Fitting a nanobody to an acidic and aromatic face of a DUF5348 protein

This site asks a binder to handle two kinds of chemistry at once. The target, a bacterial DUF5348 domain-containing protein, presents strands and loops in which carboxylates lie among aromatic rings and small polar groups. The acids need partners to make up for the water they lose on binding, while the rings offer surface for close nonpolar contact.

Target sequence: MQPLLQPLRIPAGWLVQYNNGLYEIDPNPELVPEADGWWIFKEDMLTLWHERHNRLLDVGWYPEGNLEEGHYGLVMYEGDFTGELLYEFKTRDRTVLVAEIERLLWEVSCT

Starting nanobody (VHH): QVKLEESGGGSVQTGGSLRLTCAASGRTSIIKIMGWFRQAPGKEREFVSGITLSRGLTGYADSVKGRFTISRDNAKNTVDLQMNSLKPEDTAIYYCAAKGTSYLRFVLETVDYWGQGTQVTVSS

Residues are numbered sequentially along each chain, without an antibody numbering scheme. All structures and outcomes here are computed from predicted interfaces, and none is measured.

In the starting complex, the nanobody's CDR1 pairs K32 with target E64. In CDR2, S54 and R55 engage target D44, while T52 rests on target F81. CDR3 runs from target E43 across Y62 and Y77 to the loop carrying F81 and T82, where framework residue F47 joins it. Each candidate is made from the working design, the best so far, and compared with it.

The first candidate, L57Y in CDR2, comes out far behind in the prediction. The leucine lies against target Q17 and T47, and with tyrosine there the model finds no reliable arrangement of the complex. The ring may be too bulky for that spot, though there are no new contacts to check this against.

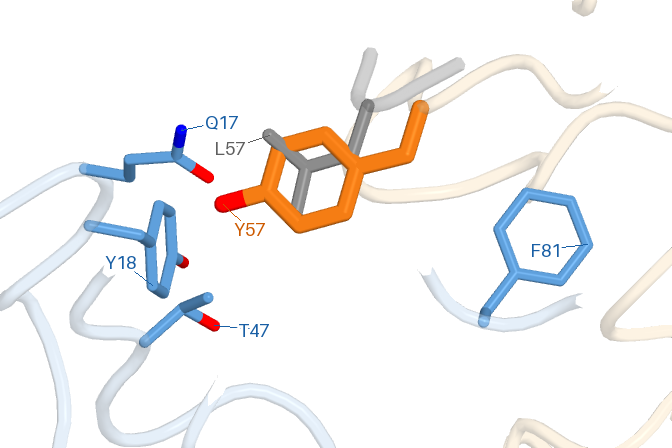
L57Y beside target Q17, Y18, T47 and F81, with the old side chain gray, the new one orange and the target's residues blue. Each close-up shows one of several predicted models, with close polar atoms joined by dashes; the text counts only contacts that most of the models share.

S54K, also in CDR2, is predicted to diminish binding sharply. The serine hydrogen bonds to target D44, and the lysine version cannot be placed with confidence. A positive charge looks natural beside an aspartate, but a long side chain may be unable to use it from so close.

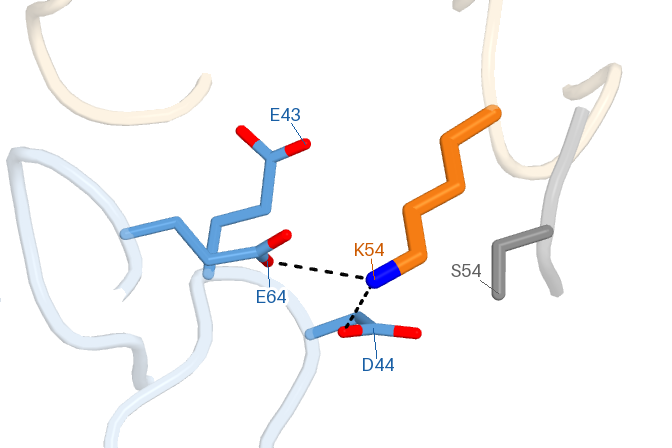
S54K with target E43, D44 and E64.

In CDR3, R105Y gives a much poorer predicted binder. The arginine lies along target Y77, G83 and L85 and hydrogen bonds to the backbone of G83. Tyrosine yields no trustworthy complex, perhaps because a rigid ring cannot mimic a flexible chain tipped with hydrogen bond donors.

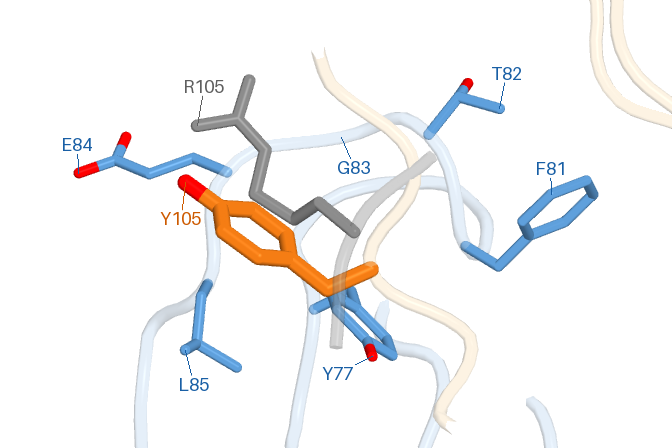
R105Y with target Y77, F81, T82, G83, E84 and L85.

T52I and R55K, made together in CDR2, outperform the starting design in silico. Isoleucine sits on target F81 as threonine did. Lysine keeps the arginine's contacts with the target: packing on Y18 and D44, salt bridges to D44 and D58, and a hydrogen bond to T47. Unchanged partners do not explain the gain. A fully nonpolar side chain may suit the phenyl ring better, but neither replacement can be credited alone. Both enter the working design.

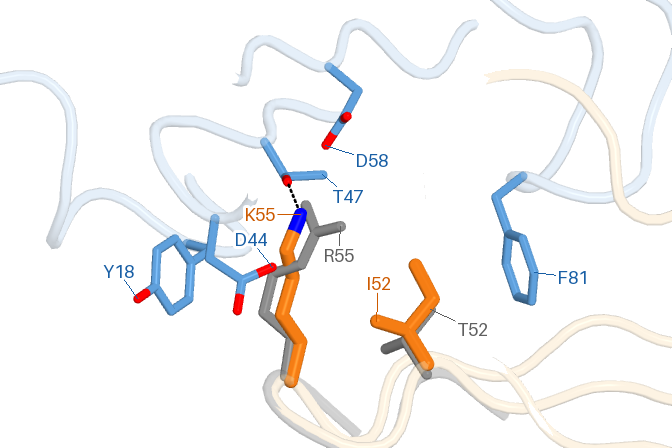
T52I and R55K with target Y18, D44, T47, D58 and F81.

With G50Y in CDR2, the next candidate is more likely to bind, by the model. Glycine hardly reaches target F81, whereas tyrosine covers D80, F81 and T82 and hydrogen bonds to the F81 backbone. Binder I33 loses its contact with F81, but CDR3 gains: Y103 makes a backbone hydrogen bond to target Y77, F106 pairs backbone to backbone with F81, and V107 meets T82. The ring seems to fill a gap and help seat CDR3. Y50 is carried forward.

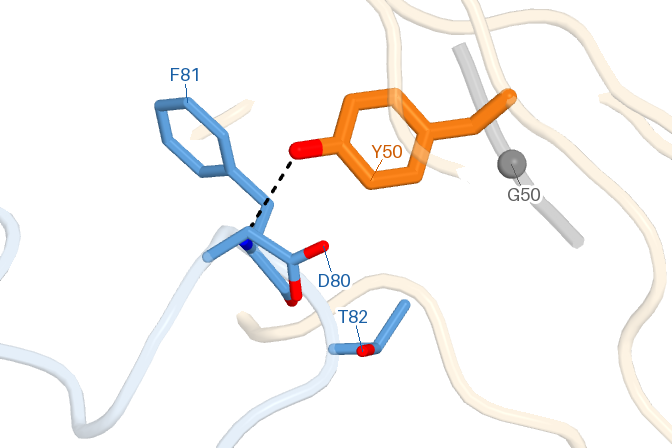
G50Y with target D80, F81 and T82.

L57F underperforms badly in silico. Phenylalanine keeps the leucine's contacts with target Q17 and T47 and adds Y18, while binder Y103 picks up target G73. However, binder Y50 loses its hydrogen bond to the F81 backbone, and binder S102 loses one to target E43. Together with the tyrosine result, this suggests that a ring at 57 is accommodated only by disturbing the fit elsewhere.

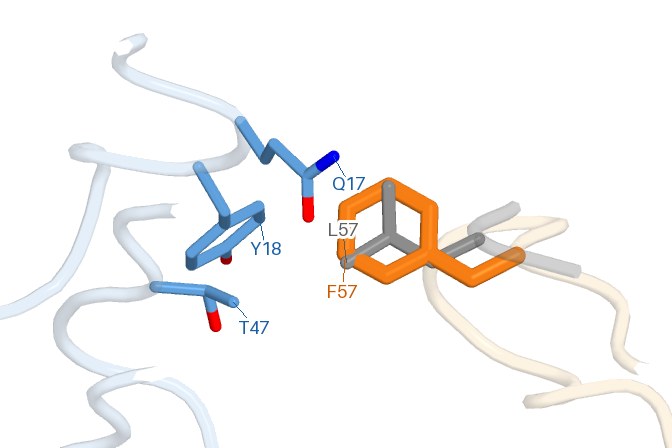
L57F with target Q17, Y18 and T47.

Y50K leaves the design far less likely to bind, by the model. The tyrosine's hold on target D80, F81 and T82 gives way to a complex too uncertain to read. Target D80 might seem to invite a lysine, but the charge may end up buried against F81 instead.

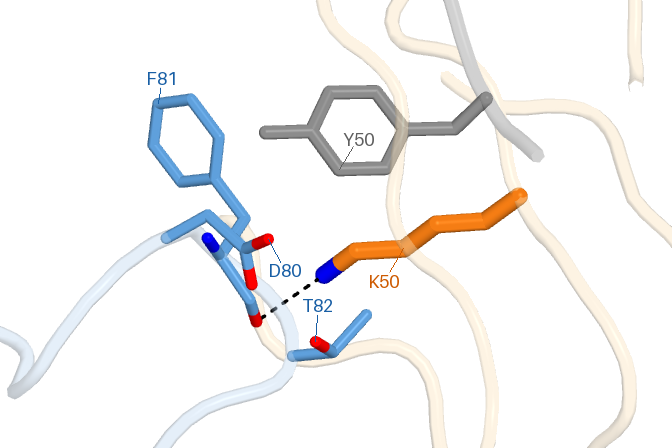
Y50K with target D80, F81 and T82.

S54G is predicted to boost binding. The serine's hydrogen bond to target D44 goes, glycine only grazes Y18 and D44, and binder K55 gives up its salt bridge to D44. These losses do not account for an improvement. Possibly glycine relieves crowding or lets the CDR2 backbone turn more comfortably. The working design now carries G54 along with Y50, I52 and K55.

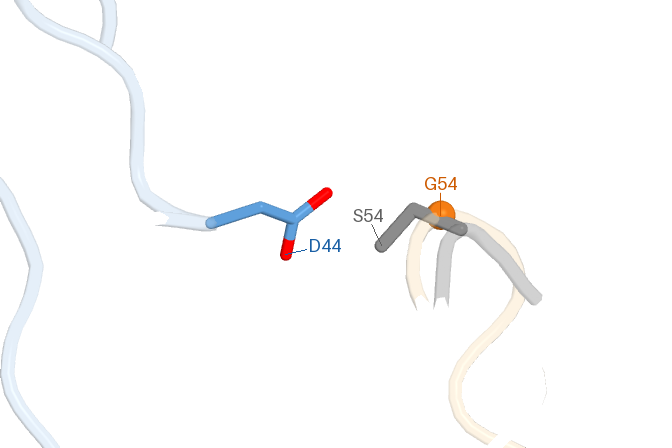
S54G with target D44.

The CDR3 pair T101A and Y103F comes out behind in the prediction. Alanine cannot make the threonine's hydrogen bond to target E43, and binder S102 also loses one to that glutamate. Phenylalanine retains the tyrosine's packing on target Y62 and K90 and extends it to G73, V75 and E88, but the hydrogen bond to E88 is gone. Binder L104 gains contact with target F81, while R105 lets go of the T82 backbone. Extra packing apparently fails to repay the lost polar bonds, though the cost cannot be divided between the replacements.

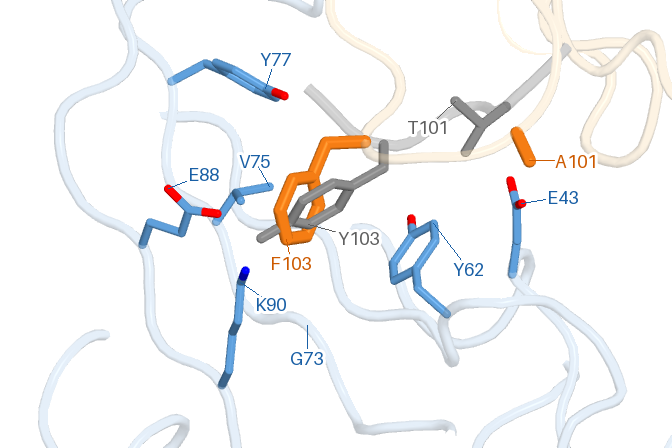
T101A and Y103F with target E43, Y62, G73, V75, Y77, E88 and K90.

Combining K55H in CDR2 with L104F in CDR3 produces a far poorer predicted binder. Histidine still touches target Y18 and D44, but lacks the lysine's hydrogen bond to T47 and salt bridge to D58, as might be expected of a shorter, mostly neutral side chain. At 104, the backbone hydrogen bond to target Y77 disappears, and the new ring lies against E43, D44 and F81. Binder S102 again loses a bond to E43. Either replacement could be responsible.

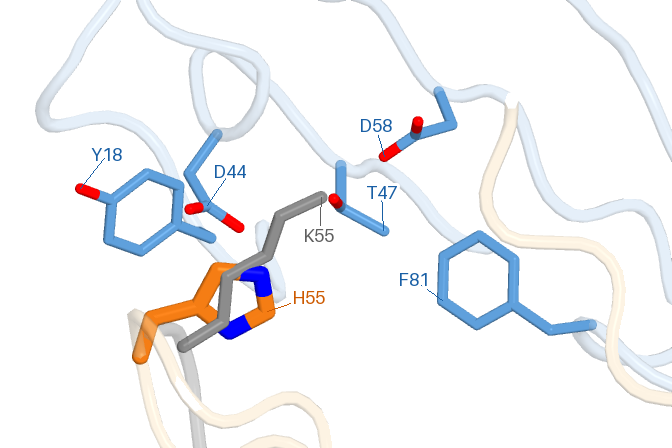
K55H, from the candidate that also carries L104F, with target Y18, D44, T47, D58 and F81.

Y50V is predicted to diminish binding greatly. Where tyrosine spans target D80 to T82 and bonds to the backbone, valine just brushes T82. A nonpolar side chain alone is evidently not enough, and one that branches so near its own backbone may be the wrong shape.

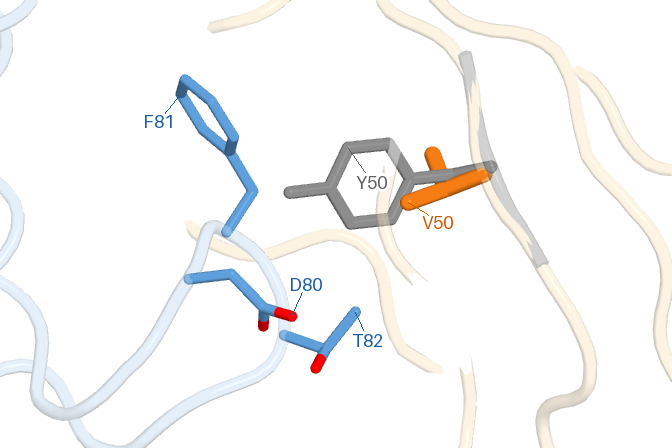
Y50V with target D80, F81 and T82.

Y50T with L104V falls far behind in the prediction. Of the tyrosine's partners, threonine keeps only target F81, and its hydroxyl does not take over the backbone hydrogen bond. Valine at 104 loses the bond to target Y77 and makes no lasting contact. Binder F106 and V107 also release target F81 and T82. The result resembles Y50V, although the CDR3 replacement may share the blame.

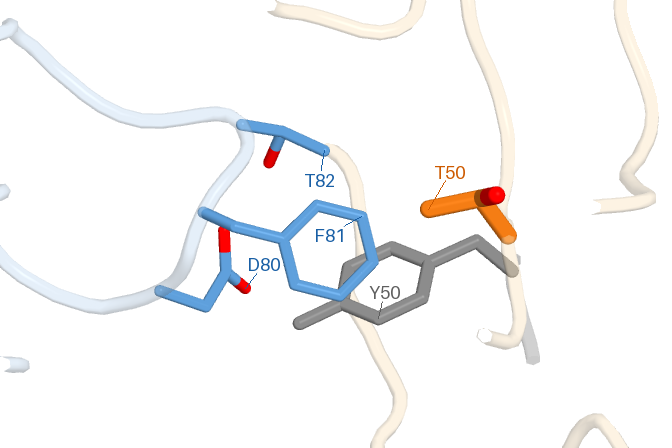
Y50T, from the candidate that also carries L104V, with target D80, F81 and T82.

G54K underperforms the working design in silico. Unlike the glycine, lysine packs on target D44, but it forms no salt bridge and brings its charge near target K42. Binder S102 also loses a hydrogen bond to target E43. Repulsion from K42 offers a plausible reason why lysine has fared poorly here in both backgrounds, despite the nearby acids.

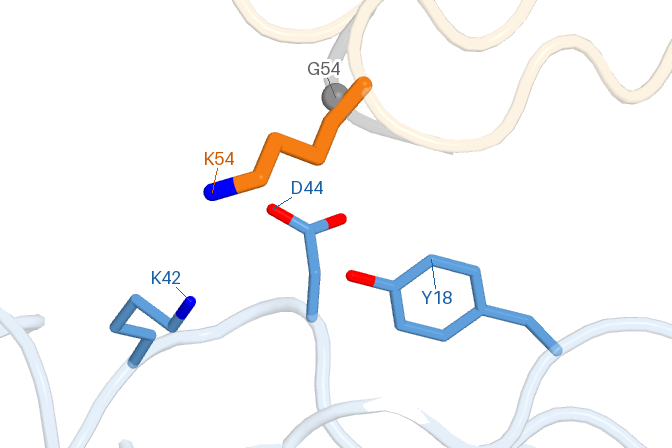
G54K with target Y18, K42 and D44.

Y50F together with Y103R is less likely to bind, by the model. Phenylalanine preserves the packing on target D80, F81 and T82 but has no hydroxyl for the F81 backbone. Arginine gives up the tyrosine's packing on target Y62 and K90 and its bond to E88, only skimming Y62, Y77 and E88 without forming a salt bridge. Binder R105 also stops packing on target G83. The paired change leaves the value of the Y50 hydroxyl unresolved.

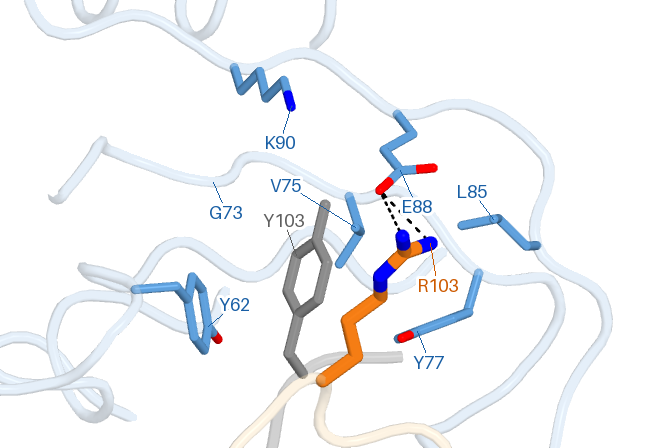
Y103R, from the candidate that also carries Y50F, with target Y62, G73, V75, Y77, L85, E88 and K90.

The reversion Y50G makes a poorer predicted binder. Contact at 50 shrinks to a faint touch on target F81. Binder I33 returns to that ring and Y60 makes a backbone hydrogen bond to target D80, but binder R105 loses its packing on Y77 and G83 and its bond to the T82 backbone. This supports the idea that the tyrosine helps position CDR3.

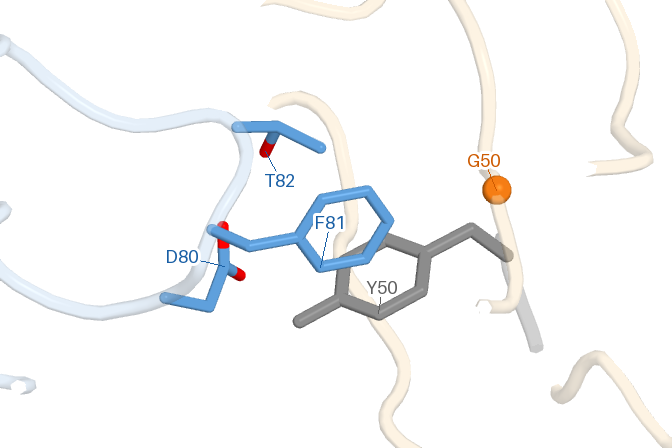
Y50G with target D80, F81 and T82.

Y50A with Y103A comes out about level in the prediction, and the working design stays as it is. The alanines retain only contact with target F81 and Y62, respectively, and the tyrosines' hydrogen bonds to F81 and E88 vanish. Binder Y60 gains a backbone bond to target D80, while R105, F106 and V107 each lose contact along the F81 to G83 stretch. The contacts do not explain why so much can go at no clear cost, and the result warns against calling either tyrosine indispensable.

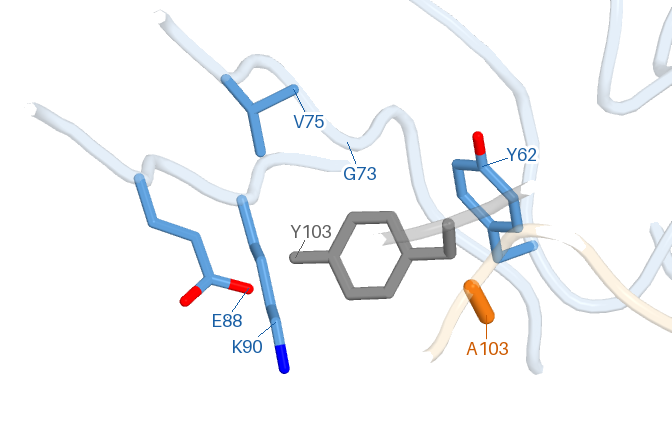
Y103A, from the candidate that also carries Y50A, with target Y62, G73, V75, E88 and K90.

I52K is predicted to diminish binding severely. Lysine rests on target F81 as isoleucine does, and binder K55 even regains its salt bridge to target D44, so the contacts alone show no reason for the drop. A likely cost is stripping water from a charge that finds no acidic partner, a smaller problem for threonine and none for isoleucine.

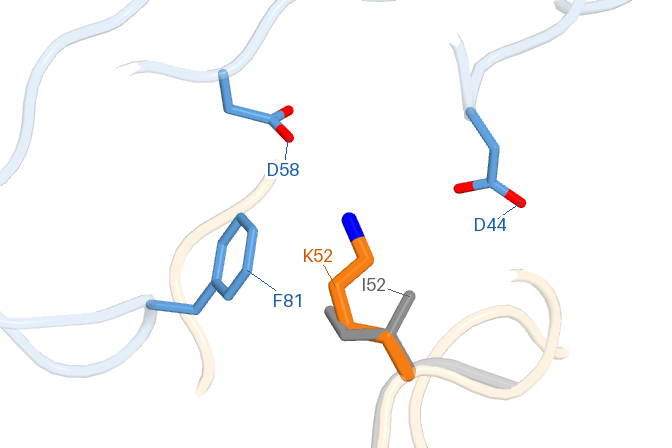
I52K with target D44, D58 and F81.

Y50M comes out behind in the prediction. Methionine reaches target F81 but gives up D80, T82 and the backbone hydrogen bond. Its flexible chain appears to be an incomplete substitute for the flat, hydroxyl-tipped ring.

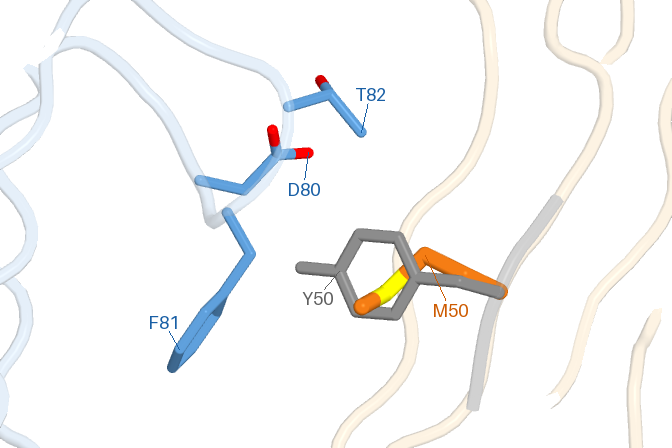
Y50M with target D80, F81 and T82.

The best design overall carries G50Y, T52I, S54G and R55K, all in CDR2. It is a far better predicted binder than the start, and its interface is modelled with confidence.

Final sequence: QVKLEESGGGSVQTGGSLRLTCAASGRTSIIKIMGWFRQAPGKEREFVSYIILGKGLTGYADSVKGRFTISRDNAKNTVDLQMNSLKPEDTAIYYCAAKGTSYLRFVLETVDYWGQGTQVTVSS

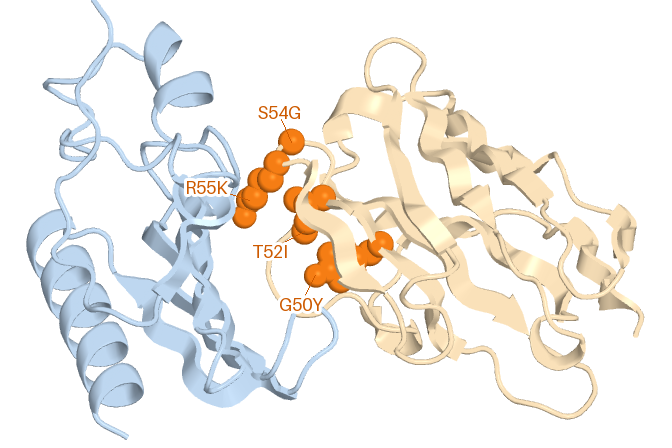
The whole final complex, with the target pale blue, the binder pale orange and the side chains that differ from the start as orange spheres.

What the predictions favor is a close fit around the target's D80 to G83 loop, with polar partners for the acids elsewhere. Tyrosine at binder position 50 covers that loop and bonds to its backbone, outperforming glycine, valine, methionine and lysine as single replacements, although the double alanine candidate holds level. Position 52 suits an uncharged side chain such as isoleucine against target F81. Position 55 appears to want a long cation that reaches target D58 and T47. Glycine is preferred at 54, and leucine at 57.

In CDR3, the predictions favor keeping the starting residues. Binder T101 and S102 supply hydroxyls to target E43, Y103 lies on Y62 and K90 while bonding to E88, and the backbones of L104 and F106 bond to Y77 and F81. R105 reaches the target backbone at T82 and G83, and V107 rests on T82. Among these, only R105 was tested alone, so the case for the others is weaker. The replacements to avoid are rings at 57, tyrosine at 105, short branched side chains at 50, and lysine at 50, 52 or 54. Acidic as this face is, an added positive charge is not favored merely because a carboxylate lies nearby.